A binder for this site on Streptomyces ketosteroid isomerase has to cover nonpolar patches that lie among charged side chains and exposed backbone. The surface spans a helix, neighbouring loops and parts of the strands, so the problem is to bury the greasy parts without leaving polar groups short of partners.

Target sequence: MLDEQKRKEIVAEYFRKVNEGDVDAILTHFTEDARIEDPVGREPRVGRAAQREYFHSNIAAEVTVAPGHASVGQDGKQVAVPVAATMTNILDPNRTRTNINAVDVFTINADGLIEDMRVFWGMSDIGV

Starting nanobody (VHH): QWQLVESGGGLVQAGGSLRLSCTASGFTFSNYVSAWYRQTAGNEREWVAFIRPNGSEKYAKSVKGRFTISRDNAKNTVYLQMNSLKPEDTAVYYCATFTFIGFIFESVHWGQGTPVTVSS

In silico complex, binder last:
């Protein structure tokens, strides 16, 4: 079981790599069969190929993330983080940026790898 | 039915050029993010370039300055102009389209691939 501070550090490093846009570096944080559900309620993406497509979609939409305070679960595994995700409206010729206020919930195994990531947001969480 | 058909691959000497084409049916490229990927035997598909509906482009470091992605909306076709080709550019090249519903990433649609061989 990783201590609370280590779990928060892992998540912070993940967000830093997302902003750097290096998909191979991002994927070092995930298990081979890790599950990504974004948004929660859509078909989860499972496995390395699906993970790679997901993070390449972030590059396609010019996603950047501003994580807030990370809160740990008392289960020794989970971390919940409010995240302001900003992305380009790919259809807008003016390249307008849009913010989504989400909550990311990570499940981290004993080796410090993410095995599950759930991203909570709905239409009411989208702003300009 | 969504279909992507690549063409233009073949054998070329190092230093040469090729232009790959990807023609879509069942959808309009101008509404989606289009991409080129490539794959060598035993490896995962490697991203090469994106072109977005708003016209912006992005390139992998290994091809920047040598490859150009472009789109002809009248022909519903996306191109990859590959210049200054190197033996390490040898791969099967895949056209791909990333679909979104609003801001939700939906899926990637792949073509069948067109082989490119760069001989020394």
């Amino acid at each position: 079981m990783l201590d609370e501070q280590k779990r928060k550090e892992i998540v912070a490093e993940y967000f830093r790599k997302v902003n750097e846009g290096d998909v191979d570096a991002i994927l070092t944080h995930f298990t081979e069969d890790a599950r990504i559900e974004d948004p929660v309620g859509r078909e989860p993406r499972v496995g390395r190929a699906a993970q790679r497509e997901y993070f390449h979609s972030n590059i396609a939409a010019e996603v950047t993330v501003a994580p807030g305070h990370a809160s740990v679960g008392q289960d020794g595994k989970q971390v919940a983080v409010p995240v302001a995700a900003t992305m380009t409206n790919i259809l807008d010729p003016n390249r307008t940026r849009t913010n989504i206020n989400a909550v990311d919930v990570f499940t981290i195994n004993a080796d410090g790898l993410i095995e599950d990531m759930r991203v909570f947001w709905g239409m009411s969480d989208i702003g300009v | 039915q969504w279909q992507l058909v690549e063409s233009g691959g073949g054998l070329v000497q190092a230093g040469g050029s090729l232009r790959l084409s990807c023609t879509a049916s069942g959808f309009t490229f101008s509404n989606y993010v289009s991409a080129w990927y490539r794959q060598t035997a035993g490896n995962e598909r490697e991203w090469v370039a994106f072109i977005r509906p708003n016209g912006s482009e992005k390139y992998a470091k290994s091809v920047k300055g040598r490859f150009t992605i472009s789109r002809d909306n009248a022909k519903n076709t996306v191109y990859l102009q590959m210049n200054s080709l190197k033996p390490e550019d040898t791969a099967v090249y895949y056209c791909a389209t990333f679909t979104f519903i609003g801001f939700i990433f939906e899926s990637v649609h792949w073509g069948q691939g067109t082989p490119v061989t760069v001989s020394s």

The structures and binding effects described here may be plausible, but all are computed and none is measured. Numbering runs sequentially along each chain and follows no antibody scheme. Each design is made from the running best and compared with it.

## Design 1: positions 31 and 104

Changing N to W at position 31 and I to M at position 104 gives a design predicted to bind worse than the start. Binder N31, in CDR1, only grazes target L91, while I104, in CDR3, rests against target P39, R42 and W121. The variant cannot be placed reliably on the target, and the cost could come from either the bulky tryptophan or the more flexible methionine. Neither is kept.

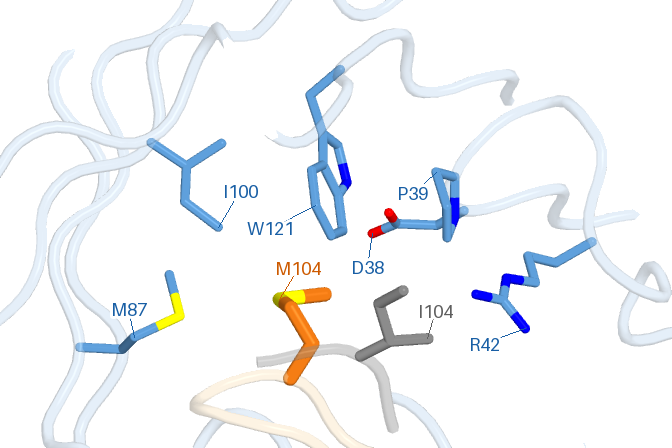
I to M at position 104 near target P39, R42 and W121, with the old side chain gray, the new one orange and target residues blue. Throughout, dashed lines are the polar contacts of just the one model drawn; the text goes by what most predictions agree on, which may be fewer bonds.

## Design 2: position 108

With V to I at position 108, the nanobody is predicted to bind about as well as before. Both side chains at this CDR3 position lie against E53 on the target helix, so the extra carbon finds no new partner. Elsewhere, binder R52 stops packing against target A60. The start remains the running best.

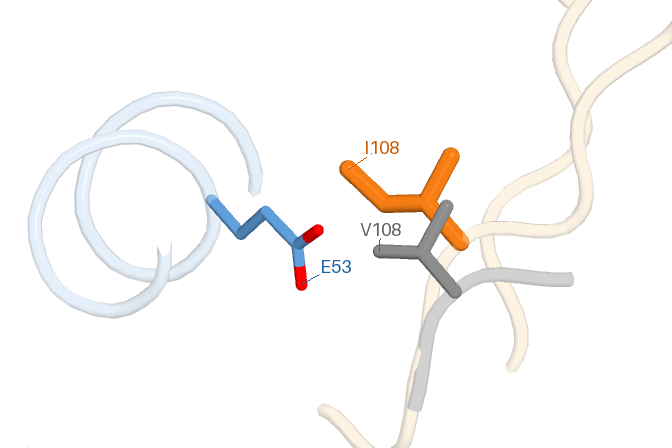
V to I at position 108, beside target E53.

## Design 3: position 103

The design carrying F to R at position 103 is predicted to bind worse. This CDR3 phenylalanine sits in a largely nonpolar patch formed by target M87, N89, T98, I100 and I126. There is no dependable model of the arginine's contacts, but burying a charge here would probably cost hydration that these neighbours cannot repay. Phenylalanine stays.

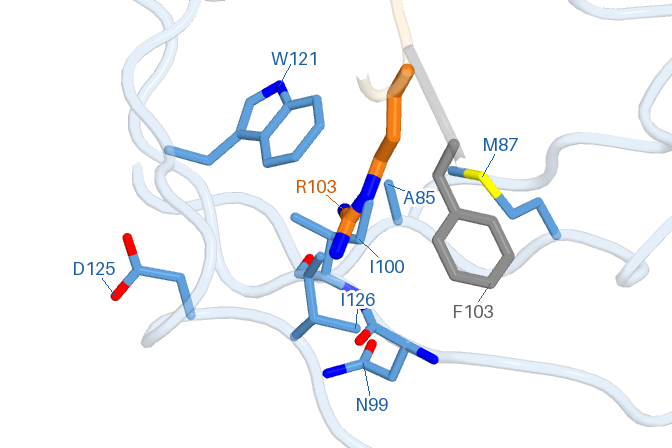
F to R at position 103, overlaid on the earlier design's pose, among target M87, I100, W121 and I126.

## Design 4: position 31

After substituting N to R at position 31, the nanobody is predicted to bind far better. Like the asparagine, the arginine only brushes target L91, so its own contacts do not explain the gain.

The differences lie elsewhere. Binder E44 gains packing against target R52, binder N54 against target I90, and binder S56 against target R95, while binder F103 loses touch with target N89. A small resettling of the interface may contribute. This becomes the running best, and R31 is carried forward.

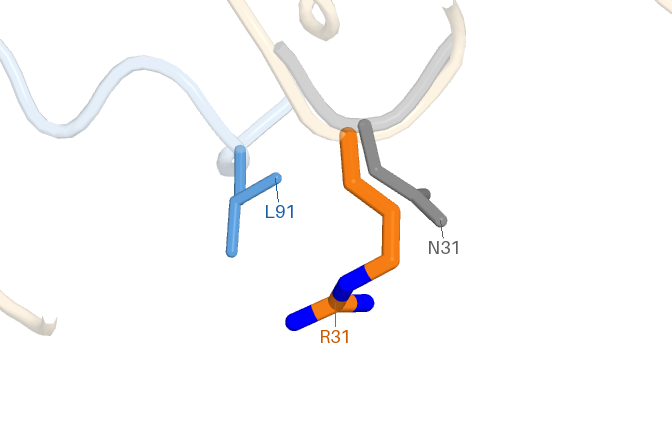
N to R at position 31, beside target L91.

## Design 5: position 108

On the R31 background, V to I at position 108 yields a design predicted to bind worse. Isoleucine again meets only target E53, as valine does, but binder N54 loses its newly gained packing against target I90. The same substitution was neutral earlier, which suggests that tolerance for extra bulk depends on how the rest of the binder sits. Valine is retained.

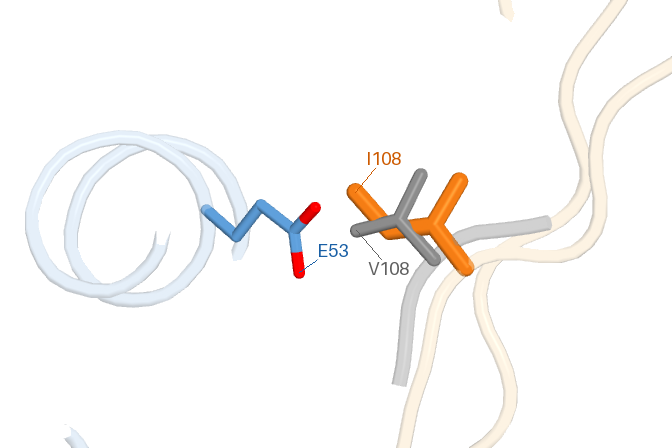
V to I at position 108, shown with target E53.

## Design 6: position 54

The variant with N to M at position 54 is predicted to bind worse. In the running best, this CDR2 asparagine hydrogen bonds to the backbone of target N89, shares a backbone-to-backbone bond with target I90, and lies against target I90 and R95.

Methionine instead touches target D92 and P93, with its backbone bonding to target R95. Its side chain cannot donate a hydrogen bond, and the new contacts apparently do not make up for the old ones. It is not kept.

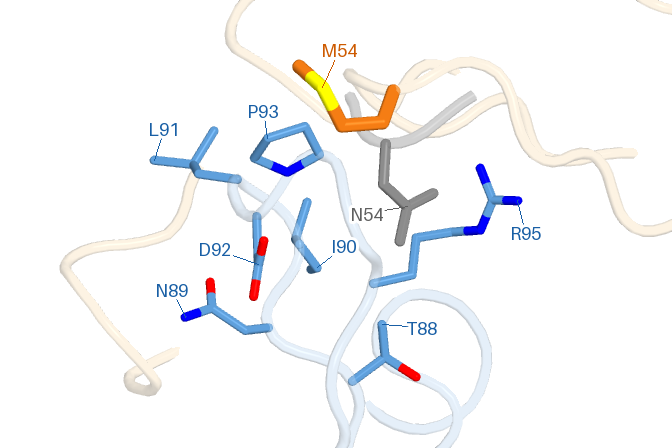
N to M at position 54, along the target stretch that includes N89, I90, D92, P93 and R95.

## Design 7: position 54

Substituting N to I at position 54 produces a design predicted to bind far worse. Isoleucine lies against target L91, D92 and P93 but replaces neither of the asparagine's hydrogen bonds. Binder S56 also loses target R95, although binder F103 regains target N89. Together with the methionine result, this suggests that the loop favors a polar partner for its backbone over added nonpolar surface. N54 stays.

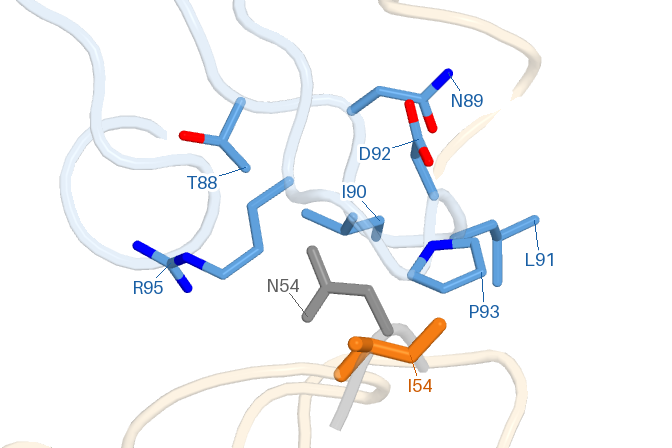
N to I at position 54, near target I90, L91, D92 and P93.

## Design 8: positions 98 and 104

Combining F to L at position 98 with I to P at position 104 gives a nanobody predicted to bind far worse. In the running best, these CDR3 residues cover separate areas: F98 meets target H56 and S57, and I104 meets target P39, R42 and W121.

No trustworthy arrangement emerges for the variant. Leucine removes a flat aromatic face and proline restricts the loop backbone, so either could be responsible. Both are dropped.

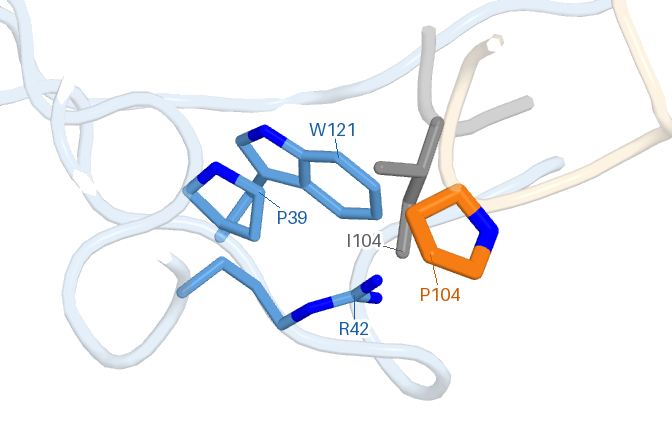
I to P at position 104, with target P39, R42 and W121.

## Design 9: positions 33 and 58

With V to T at position 33 and K to Q at position 58, the design is predicted to bind far worse. Binder V33, in CDR1, nestles against target A60 and I90, whereas K58, in CDR2, hardly reaches target I59.

Threonine resembles valine in shape but would bring a hydroxyl into a nonpolar contact. That makes it a reasonable suspect, though the variant's placement is uncertain and the loss of lysine's charge is not tested separately. The running best is unchanged.

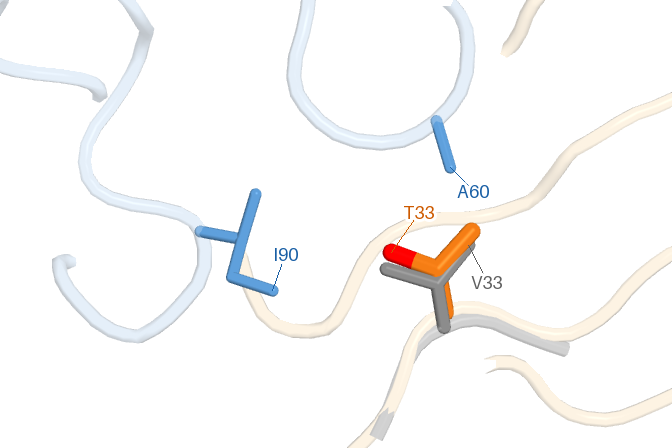
V to T at position 33, next to target A60 and I90.

## Design 10: position 108

A single substitution, V to N at position 108, leaves the nanobody predicted to bind far worse. Valine lies against target E53, and the asparagine variant has no reliable bound structure. A glutamate has nonpolar carbons beneath its charged tip, so its best neighbour need not be polar. With isoleucine also offering no gain, a compact nonpolar side chain seems the best fit, and valine stays.

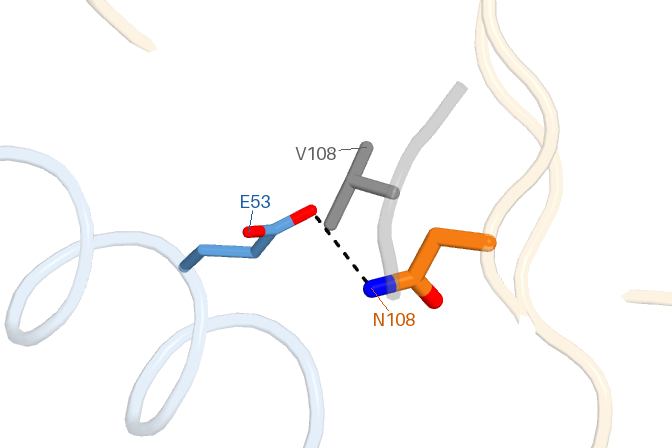
V to N at position 108, next to target E53.

## Design 11: positions 33 and 54

Pairing V to I at position 33 with N to D at position 54 makes a design predicted to bind far worse. Its contacts cannot be assigned with confidence. Isoleucine may crowd the spot where valine meets target A60 and I90. Aspartate keeps asparagine's shape but adds a charge and lacks the amide donor, which could break the bond to the backbone of target N89. The two effects cannot be separated, and neither substitution is kept.

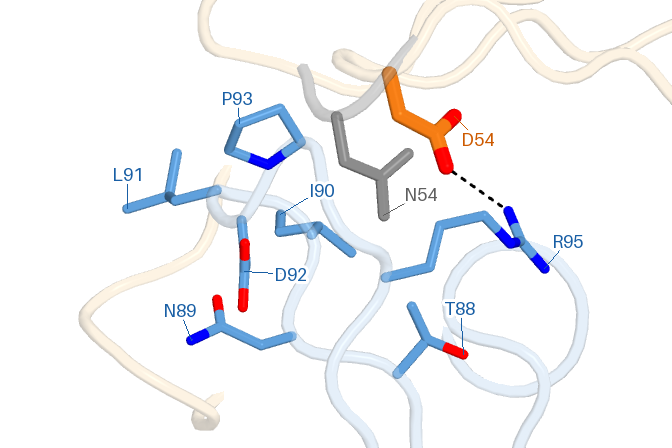
N to D at position 54, near target N89, I90 and R95.

## Design 12: position 52

The nanobody with R to F at position 52 is predicted to bind far worse. Binder R52, in CDR2, hydrogen bonds to the backbone of target I59 and A60 near the end of the helix and forms a salt bridge with target E62. A phenylalanine side chain can do neither, which plausibly explains the loss, although the variant's position on the target is unresolved. It is set aside.

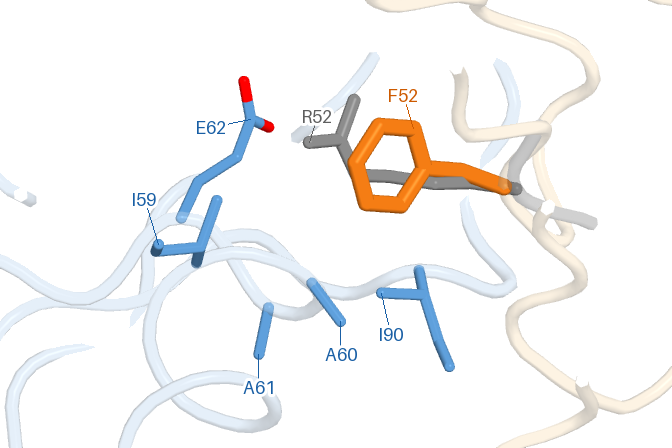
R to F at position 52, overlaid on the earlier design's pose, with target I59, A60, E62 and I90.

## Design 13: positions 52 and 99

Together, R to Y at position 52 and T to V at position 99 give a design predicted to bind far better. Tyrosine gives up arginine's bonds to target I59 and E62 but keeps a hydrogen bond to the backbone of target A60, and it packs against target A60, I90 and R95. Position 99, in CDR3, has no consistent target contact as either residue.

Nearby, binder K58 now reaches target E62. Binder N54 trades its packing and backbone bond with target I90 for packing against target P93 and a bond to that residue's backbone, while binder V33 loses target A60.

The contrast with phenylalanine suggests that tyrosine's hydroxyl matters. However, V99 could help by shaping CDR3, and no design isolates either substitution. Both are carried forward in the new running best.

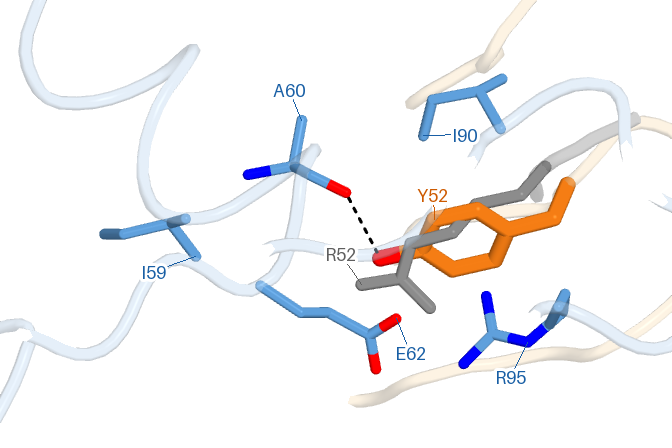
R to Y at position 52, among target I59, A60, E62, I90 and R95.

## Design 14: positions 100 and 105

The design with F to M at position 100 and F to V at position 105 is predicted to bind far worse. Both CDR3 rings bridge the target helix and a loop: F100 covers target S57, A60, A61 and I90, and F105 covers target R45, E53, Y54 and S57. The variant yields no convincing complex, but a flexible methionine and a short valine would probably cover less of this surface. Their separate costs are unknown, and both rings stay.

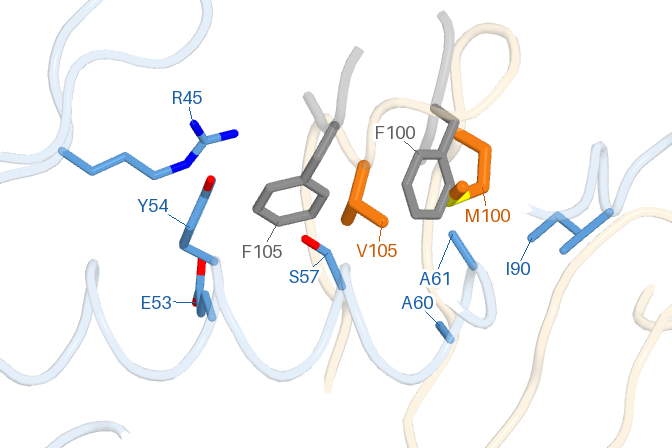
F to V at position 105 and F to M at position 100, with target R45, Y54, S57, A61 and I90.

## Design 15: positions 52 and 56

After Y to D at position 52 and S to R at position 56, the nanobody is predicted to bind far worse. In the running best, both CDR2 residues touch target R95, and Y52 also engages target A60 and I90. Aspartate removes the ring and may be too short to bond to the helix backbone, while arginine could repel target R95. Without a reliable bound model, both explanations are tentative. Neither substitution is kept.

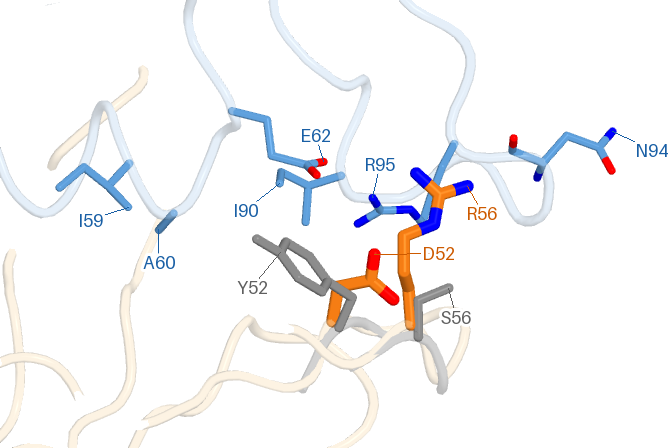
Y to D at position 52 and S to R at position 56, overlaid on the earlier design's pose, near target A60, E62, I90 and R95.

## What this target wants from a binder

Design 13 is the overall best and is predicted to bind far better than the start. It carries N to R at position 31, R to Y at position 52 and T to V at position 99.

Final sequence: QWQLVESGGGLVQAGGSLRLSCTASGFTFSRYVSAWYRQTAGNEREWVAFIYPNGSEKYAKSVKGRFTISRDNAKNTVYLQMNSLKPEDTAVYYCATFVFIGFIFESVHWGQGTPVTVSS

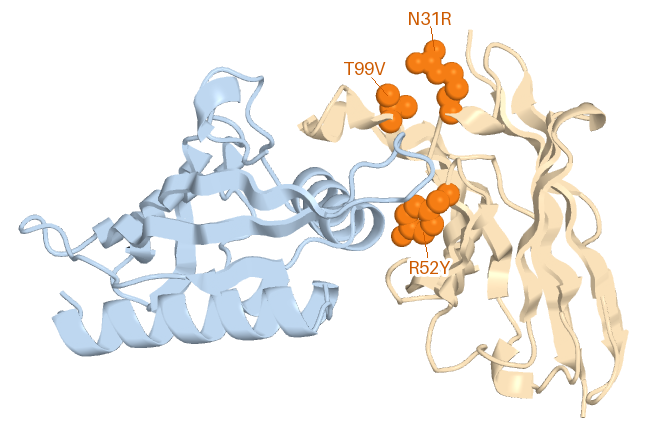
The whole final complex, with the target pale blue, the binder pale orange and side chains that differ from the start as orange spheres.

The predictions favor a largely nonpolar CDR3 face: phenylalanines at 98, 100 and 105 along the target helix, F103 in the patch around target M87 and I100, I104 against target P39 and W121, and a compact valine at 108. Only positions 103 and 108 in this group are tested alone.

In CDR2, they favor side chains that can hydrogen bond to target backbone, namely asparagine at 54 and tyrosine at 52, the latter tested only alongside V99. In CDR1, they favor keeping V33 against target I90 and placing arginine at 31, whose benefit has no clear structural explanation.

Polar contacts complete the modelled interface. Binder E44, K58 and E106 form salt bridges with target R52, E62 and R42 respectively, and binder framework residues Y37 and W110 hydrogen bond to target H56 and E53.

The predictions argue against arginine at 103, asparagine or extra bulk at 108, and side chains at 52 or 54 that cannot donate a hydrogen bond. Less directly, they also argue against replacing the CDR3 rings with smaller aliphatic residues.